User: A lone tyrosine stands out among the aliphatic and polar residues of this site on glutathione transferase from Agaricineae. How does the starting minibinder sit against it?

Target: MVSLSSPLSLYAIPAMWVISYYPARVRSSLIKQAAGNYDNVRPRGNVAKILDQKNVSPDLAARIQRVEGAHINGLENLPFFGLAVLAGNLAGLDNVTLNVASGLFLALRVAYNYIYFNQSSRRSAGLRTLTWLASVAVPFYLFVKSASLVNQKTL

Starting binder: SKKEKTIKKIEKALDYAEKKLEKIKKNGGDISPADKLIAVVIGFLAIVIIPILIYEADDDDDDEELKKRIKKASKRAKKIIKEVFKILN

This is the structural model for those sequences.
Amino acid sequence: MVSLSSPLSLYAIPAMWVISYYPARVRSSLIKQAAGNYDNVRPRGNVAKILDQKNVSPDLAARIQRVEGAHINGLENLPFFGLAVLAGNLAGLDNVTLNVASGLFLALRVAYNYIYFNQSSRRSAGLRTLTWLASVAVPFYLFVKSASLVNQKTL
Amino acid sequence: SKKEKTIKKIEKALDYAEKKLEKIKKNGGDISPADKLIAVVIGFLAIVIIPILIYEADDDDDDEELKKRIKKASKRAKKIIKEVFKILN
């Protein structure tokens, strides 16, 4: 029976990968929309090249750029989070701590993507930054708890 | 509108979350480890919802009724988080 005490935190690492790559799927869809407006957007693949095309509306271009930003930010944070989860498991942190912390991180990353995708103002950029700060605190916490537990064991 | 559709989806999700959480609490004083997992997942849903509602409240174009719905949904999500925190402690 799966419970809050079950060892679930390692699954959060590939879940974060999915969350980080979801924006890449949205980016592909938006580029396809731009290609449909042109009938002939080639070559594909480089966001900078597509944003330079004169027939892409400013709104669509900005949306593609924000989605790309969310994708890159997810990938930048994946190693830090993944290492924190691995460190917690190796140090022997209890499963409730690991599950709650990793789930909280994933939830905040989902919210981060939503805000970034839909960012339209300076205030929403601030909210994005606050959501990011809250999420980054999680792997910091896991590393500190892991180090503390390891230090206890050696004393 | 797109915003109104989003708020409606959030309200439905909160309805489901509140019903599920109440069911968990009615199972008596001792909440099973499996029910604690369900409660925590509900808490994560609320944690996703709150930043989204803060973002949606950032639009001056909203009518007063929609603003009231957003504010109410935010209060509901915060209450869910508090209830989940109590279940864990």

Expert: The binder's second helix lies along the site. One end meets the target's N-terminal loop around Leu4, the middle covers a nonpolar helical surface from Val100 to Ala111, and the other end reaches that tyrosine, Tyr114, and its polar neighbours. All structures and binding changes here are computed predictions, not laboratory measurements.

User: What does the substitution K36H do?

Expert: It is predicted to destabilize the complex greatly. Binder Lys36 rests against target Leu4, whereas the histidine variant has no reliably placed complex. A short, rigid ring may be a poor replacement for lysine's flexible hydrocarbon stretch. The starting design remains the running best.

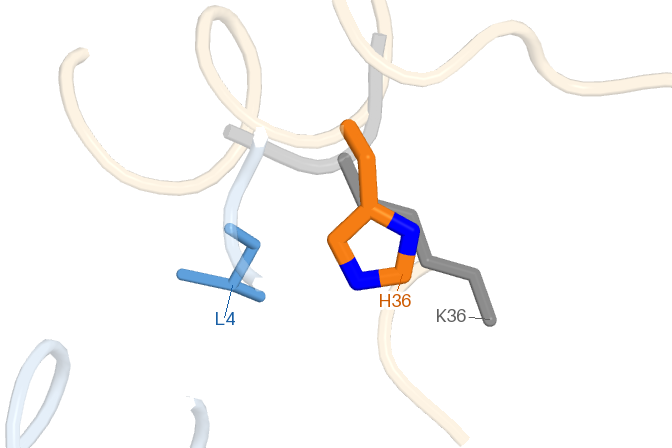
K36H beside target Leu4, with the old side chain gray, the new one orange and target residues blue. These views use one predicted model apiece and draw its polar contacts as dashes; the text follows the consensus of the predictions, so the two can differ.

User: And V48L, in the middle of the helix?

Expert: It ranks lower, so valine stays. Binder Val48 touches target Ala107, and leucine extends to Val110 and Ala111 as well. A like-charge approach between binder Lys2 and target Arg63 also disappears. Both changes look helpful, so the contacts do not explain the decline.

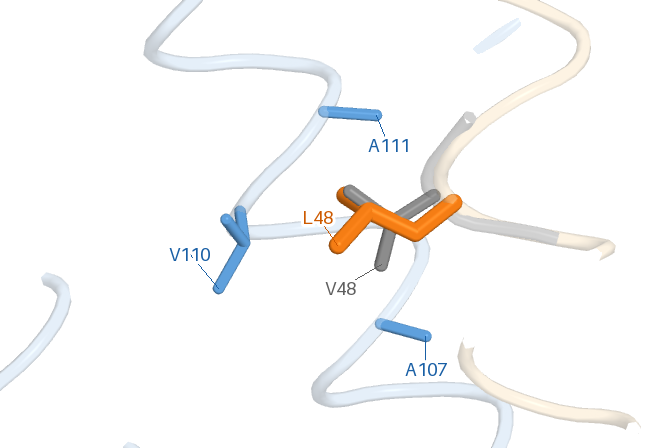
V48L with target Ala107, Val110 and Ala111.

User: How does P33I fare?

Expert: Predicted affinity is far lower, and the substitution is dropped. The backbone of binder Pro33 hydrogen-bonds to that of target Leu4. With isoleucine, the binder's placement becomes uncertain, perhaps because a side chain branching so near the backbone hinders that pairing.

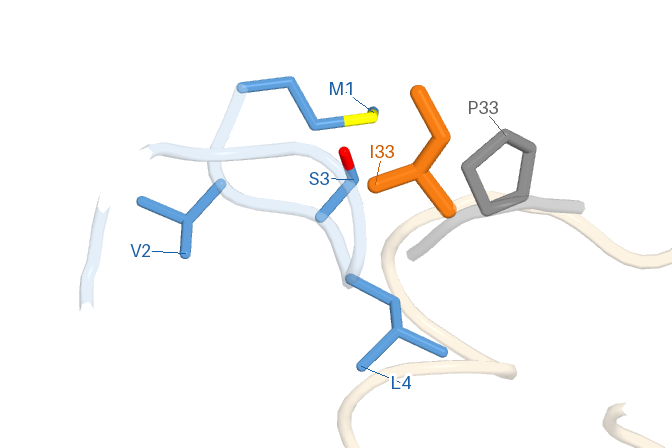
P33I laid onto the earlier design's pose, with target Met1, Val2, Ser3 and Leu4.

User: What about reversing a charge with K36E?

Expert: That step is far inferior by the score, so lysine is retained. No dependable arrangement emerges to replace the one with binder Lys36 against target Leu4. Glutamate is shorter and may bring its charge too close to that nonpolar side chain.

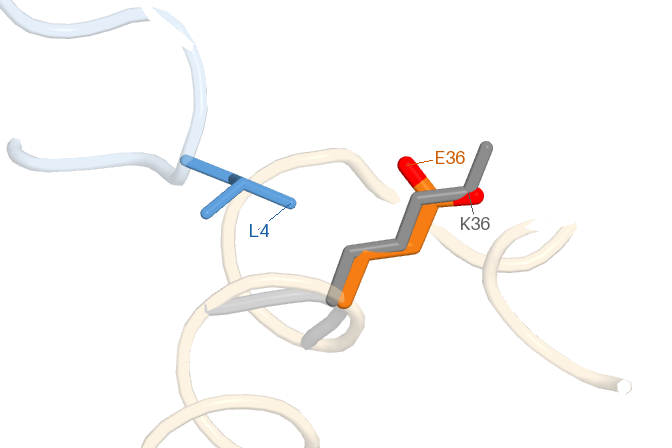
K36E overlaid on the earlier design's pose, next to target Leu4.

User: What happens with P33E?

Expert: It ranks higher and becomes the running best. Binder Glu33 preserves the backbone hydrogen bond to target Leu4, and binder Ile47 gains contact with target Ala107. The glutamate side chain has no evident partner, so the cause is unclear. It may accommodate the backbone pairing more easily than either proline's ring or isoleucine's branch.

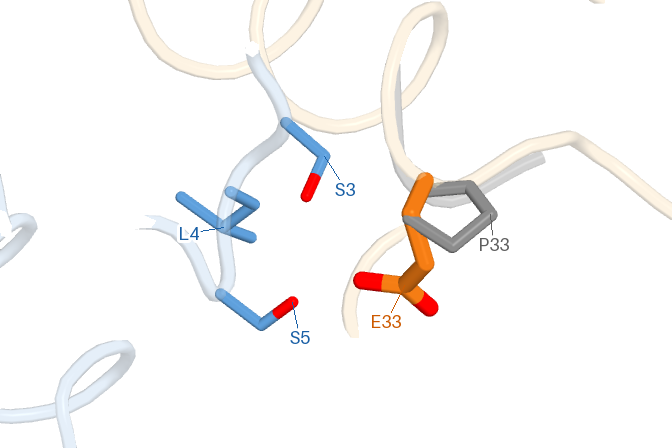
P33E near target Ser3, Leu4 and Ser5.

User: With Glu33 carried forward, what does F44L do?

Expert: It lowers predicted affinity sharply and is discarded. Binder Phe44 covers target Val100, Gly103 and Leu104, while leucine trades Val100 for Ala107. Binder Leu37 also loses target Leu8, and binder Ile47 loses Ala107 and Leu108. Glycine leaves a shallow hollow on a helix, which a broad aromatic ring probably fills better.

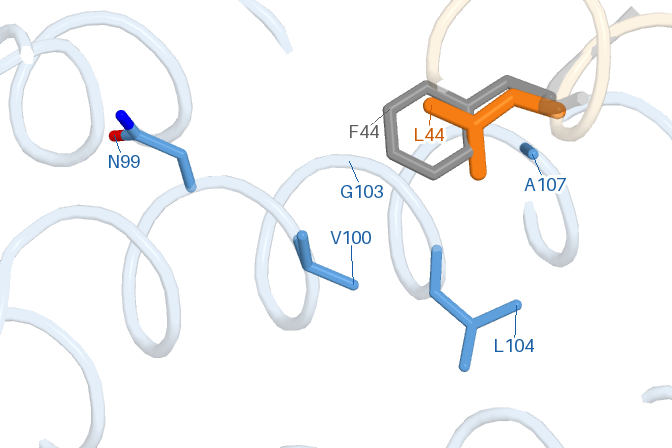
F44L against target Asn99, Val100, Gly103, Leu104 and Ala107.

User: And A34L?

Expert: This ranks far below the running best and is not kept. Binder Ala34 contacts target Met1, but leucine only grazes Val2. Binder Glu33 gains contact with target Ser3 while losing its backbone bond to Leu4. Further along, binder Ile47 leaves target Ala107, and the backbone of binder Ile54 loses a hydrogen bond to target Arg123. Leucine's branched bulk may displace the helix.

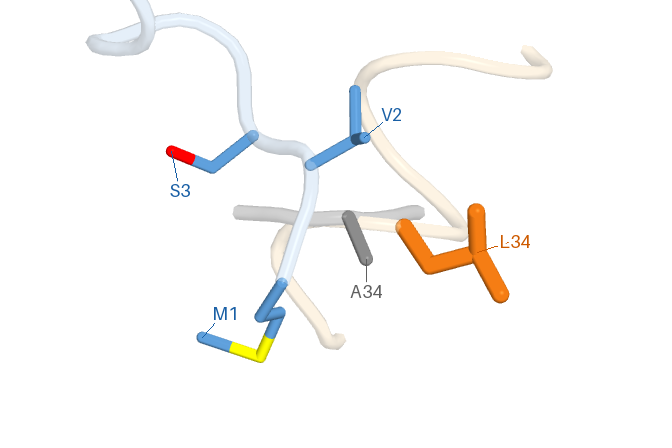
A34L beside target Met1, Val2 and Ser3.

User: V40I adds just one carbon. What follows?

Expert: The complex is predicted to be much less stable, so valine remains. In the running best, binder Val40 touches target Leu4. Isoleucine reaches Val100 too, but binder Lys36 and Leu37 lose their packing against Leu4, and Glu33 loses its backbone bond to it. The extra carbon seems to crowd Leu4 away from its other partners.

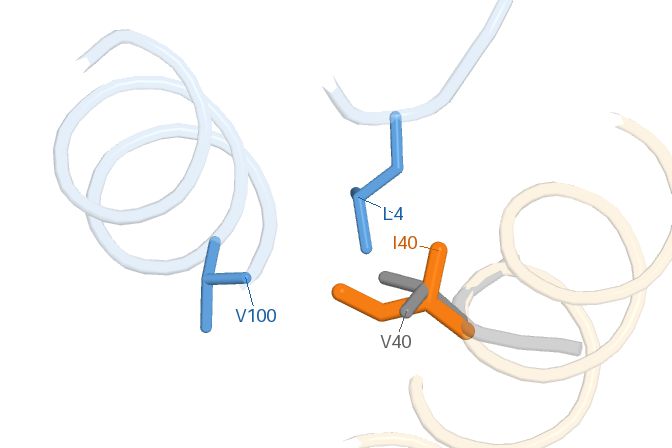
V40I with target Leu4 and Val100.

User: How does A57E compare?

Expert: It is far inferior by the score and is set aside. Binder Ala57 only brushes target Arg123. Glutamate might be expected to form a salt bridge there, yet the variant has no convincing bound arrangement. That faint original contact does not explain so large a drop.

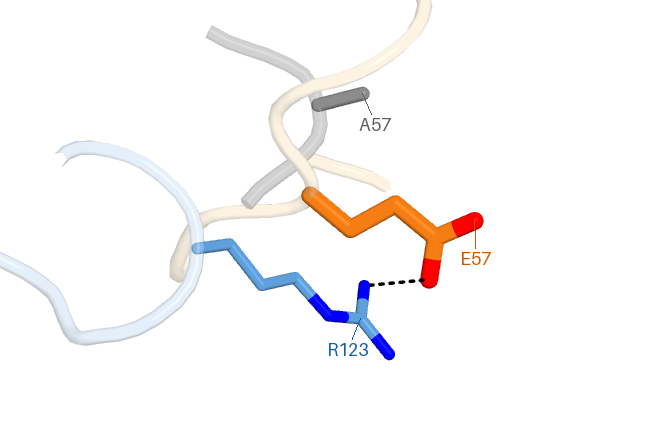
A57E near target Arg123.

User: What about L37E?

Expert: Predicted affinity falls steeply, leaving the running best unchanged. Binder Leu37 nestles among target Val2, Ser3, Leu4 and Leu8, and the glutamate variant cannot be positioned with confidence. Burying a charge in this largely nonpolar patch probably costs hydration with little in return.

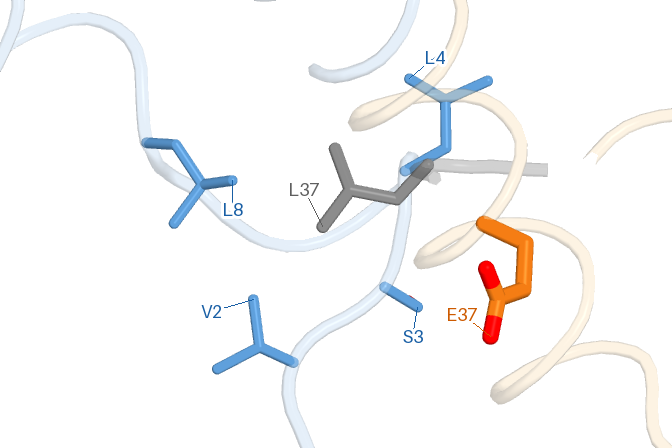
L37E superimposed on the earlier design's pose, among target Val2, Ser3, Leu4 and Leu8.

User: K36R keeps the positive charge. Where does it rank?

Expert: Lower, so Lys36 stays in the binder. Arginine still lies against target Leu4, but binder Ile47 loses target Ala107. Charge alone appears insufficient. Considering histidine and glutamate too, a long, flexible, positive side chain seems to preserve the arrangement, with slender lysine fitting best.

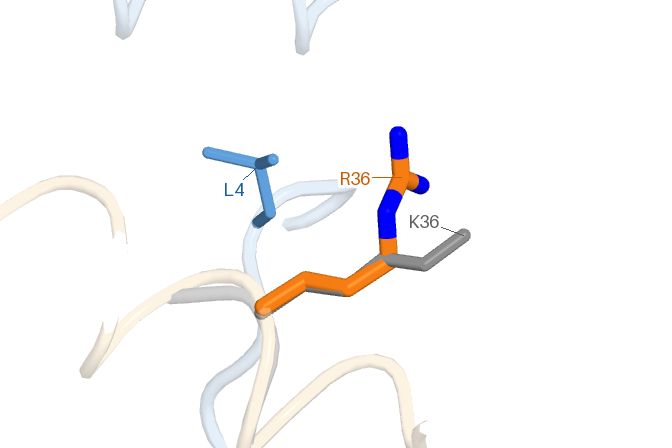
K36R alongside target Leu4.

User: And D58Q, in the loop after the helix?

Expert: Predicted affinity is essentially unchanged, and the substitution is not adopted. Binder Asp58 has no consistent partner in the running best, despite pairing with target Arg123 in the starting model. Glutamine lies against Arg123, hydrogen-bonds to it through its own backbone, and bonds to the backbones of target Arg123 and Ser124. Binder Ile54 loses its backbone bond to Arg123, possibly offsetting those gains.

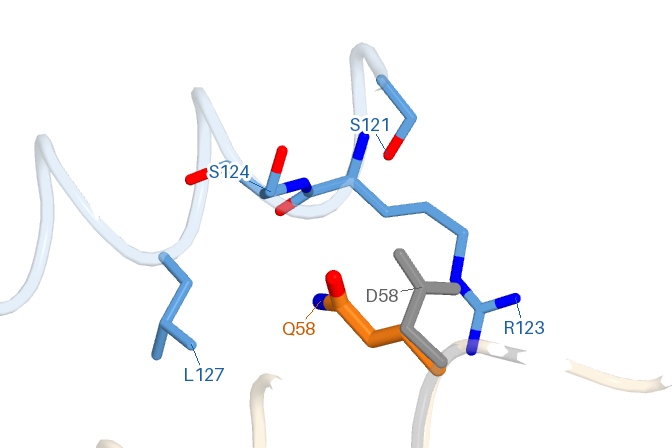
D58Q with target Ser121, Arg123, Ser124 and Leu127.

User: What does P51I do?

Expert: It is predicted to stabilize the complex and joins P33E in the running best. Binder Pro51 touches target Ala111, and isoleucine extends that contact to Ile115. Added nonpolar packing and a restored helical backbone NH may both contribute, even though binder Ile47 loses contact with target Leu104, Ala107 and Leu108.

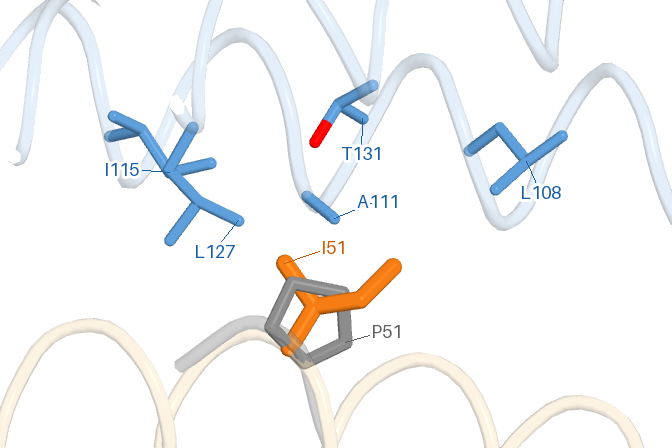
P51I among target Leu108, Ala111, Ile115, Leu127 and Thr131.

User: On that background, how does A34Q fare?

Expert: It ranks about level, so alanine is kept. Binder Ala34 now only skims target Val2 and Ser3, while glutamine rests against Met1. Its flexible, polar side chain may avoid the crowding suspected for leucine, but touching the chain's tip brings no apparent benefit.

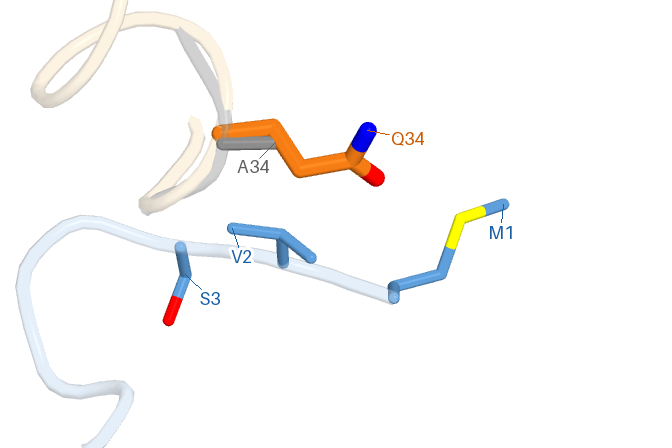
A34Q next to target Met1, Val2 and Ser3.

User: And F44R?

Expert: This step is predicted to destabilize the complex severely and is rejected. Binder Phe44 now spans target Val100, Gly103, Leu104 and Ala107, whereas arginine leaves the binding geometry unresolved. That surface offers no countercharge and, as the leucine result also suggests, seems to suit a broad nonpolar ring.

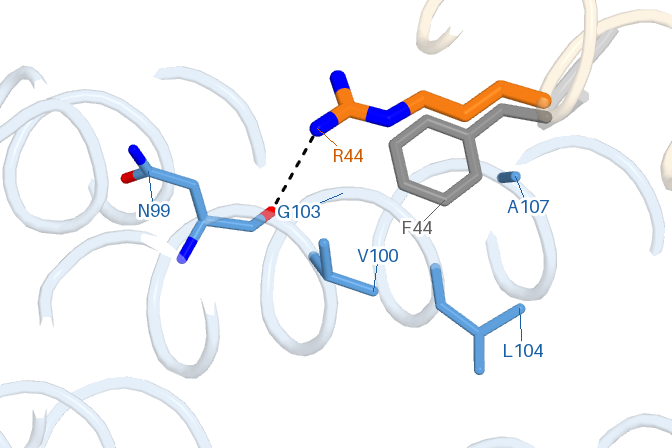
F44R with target Asn99, Val100, Gly103, Leu104 and Ala107.

User: Which design is best overall?

Expert: The one carrying P33E and P51I, which ranks higher than the start and has a confidently predicted interface.

Final binder: SKKEKTIKKIEKALDYAEKKLEKIKKNGGDISEADKLIAVVIGFLAIVIIIILIYEADDDDDDEELKKRIKKASKRAKKIIKEVFKILN

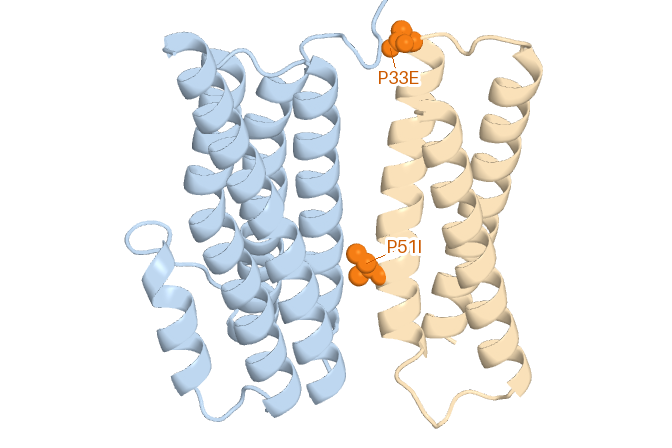
The whole final complex, with the target pale blue, the binder pale orange and the side chains changed by P33E and P51I as orange spheres.

User: What does this target want from a binder?

Expert: The predictions favor a helix with a closely fitted nonpolar face. Around target Leu4, they favor binder Lys36, Leu37 and Val40, a backbone hydrogen bond from Glu33, and alanine or glutamine at position 34. Along the target helix, they favor aromatic Phe44, compact Val48 and hydrophobic Ile51 on the binder.

At the far end, binder Ile52, Tyr55 and Glu56 meet target Tyr114, Tyr55 also bonds to the backbone of target Asn118, and binder Ile54 covers target Leu127, although no substitution tests these positions. Binder Asp58 pairs with target Ser121 and Arg123 in the final model, but glutamine ranks similarly where tried.

The predictions disfavor charge at binder positions 37 and 44, leucine at 34 or 44, isoleucine at 33, glutamate at 57, larger side chains at 40 and 48, and every tested replacement for Lys36. Added contacts alone do not ensure higher predicted affinity, especially when the fit around target Leu4 is disturbed.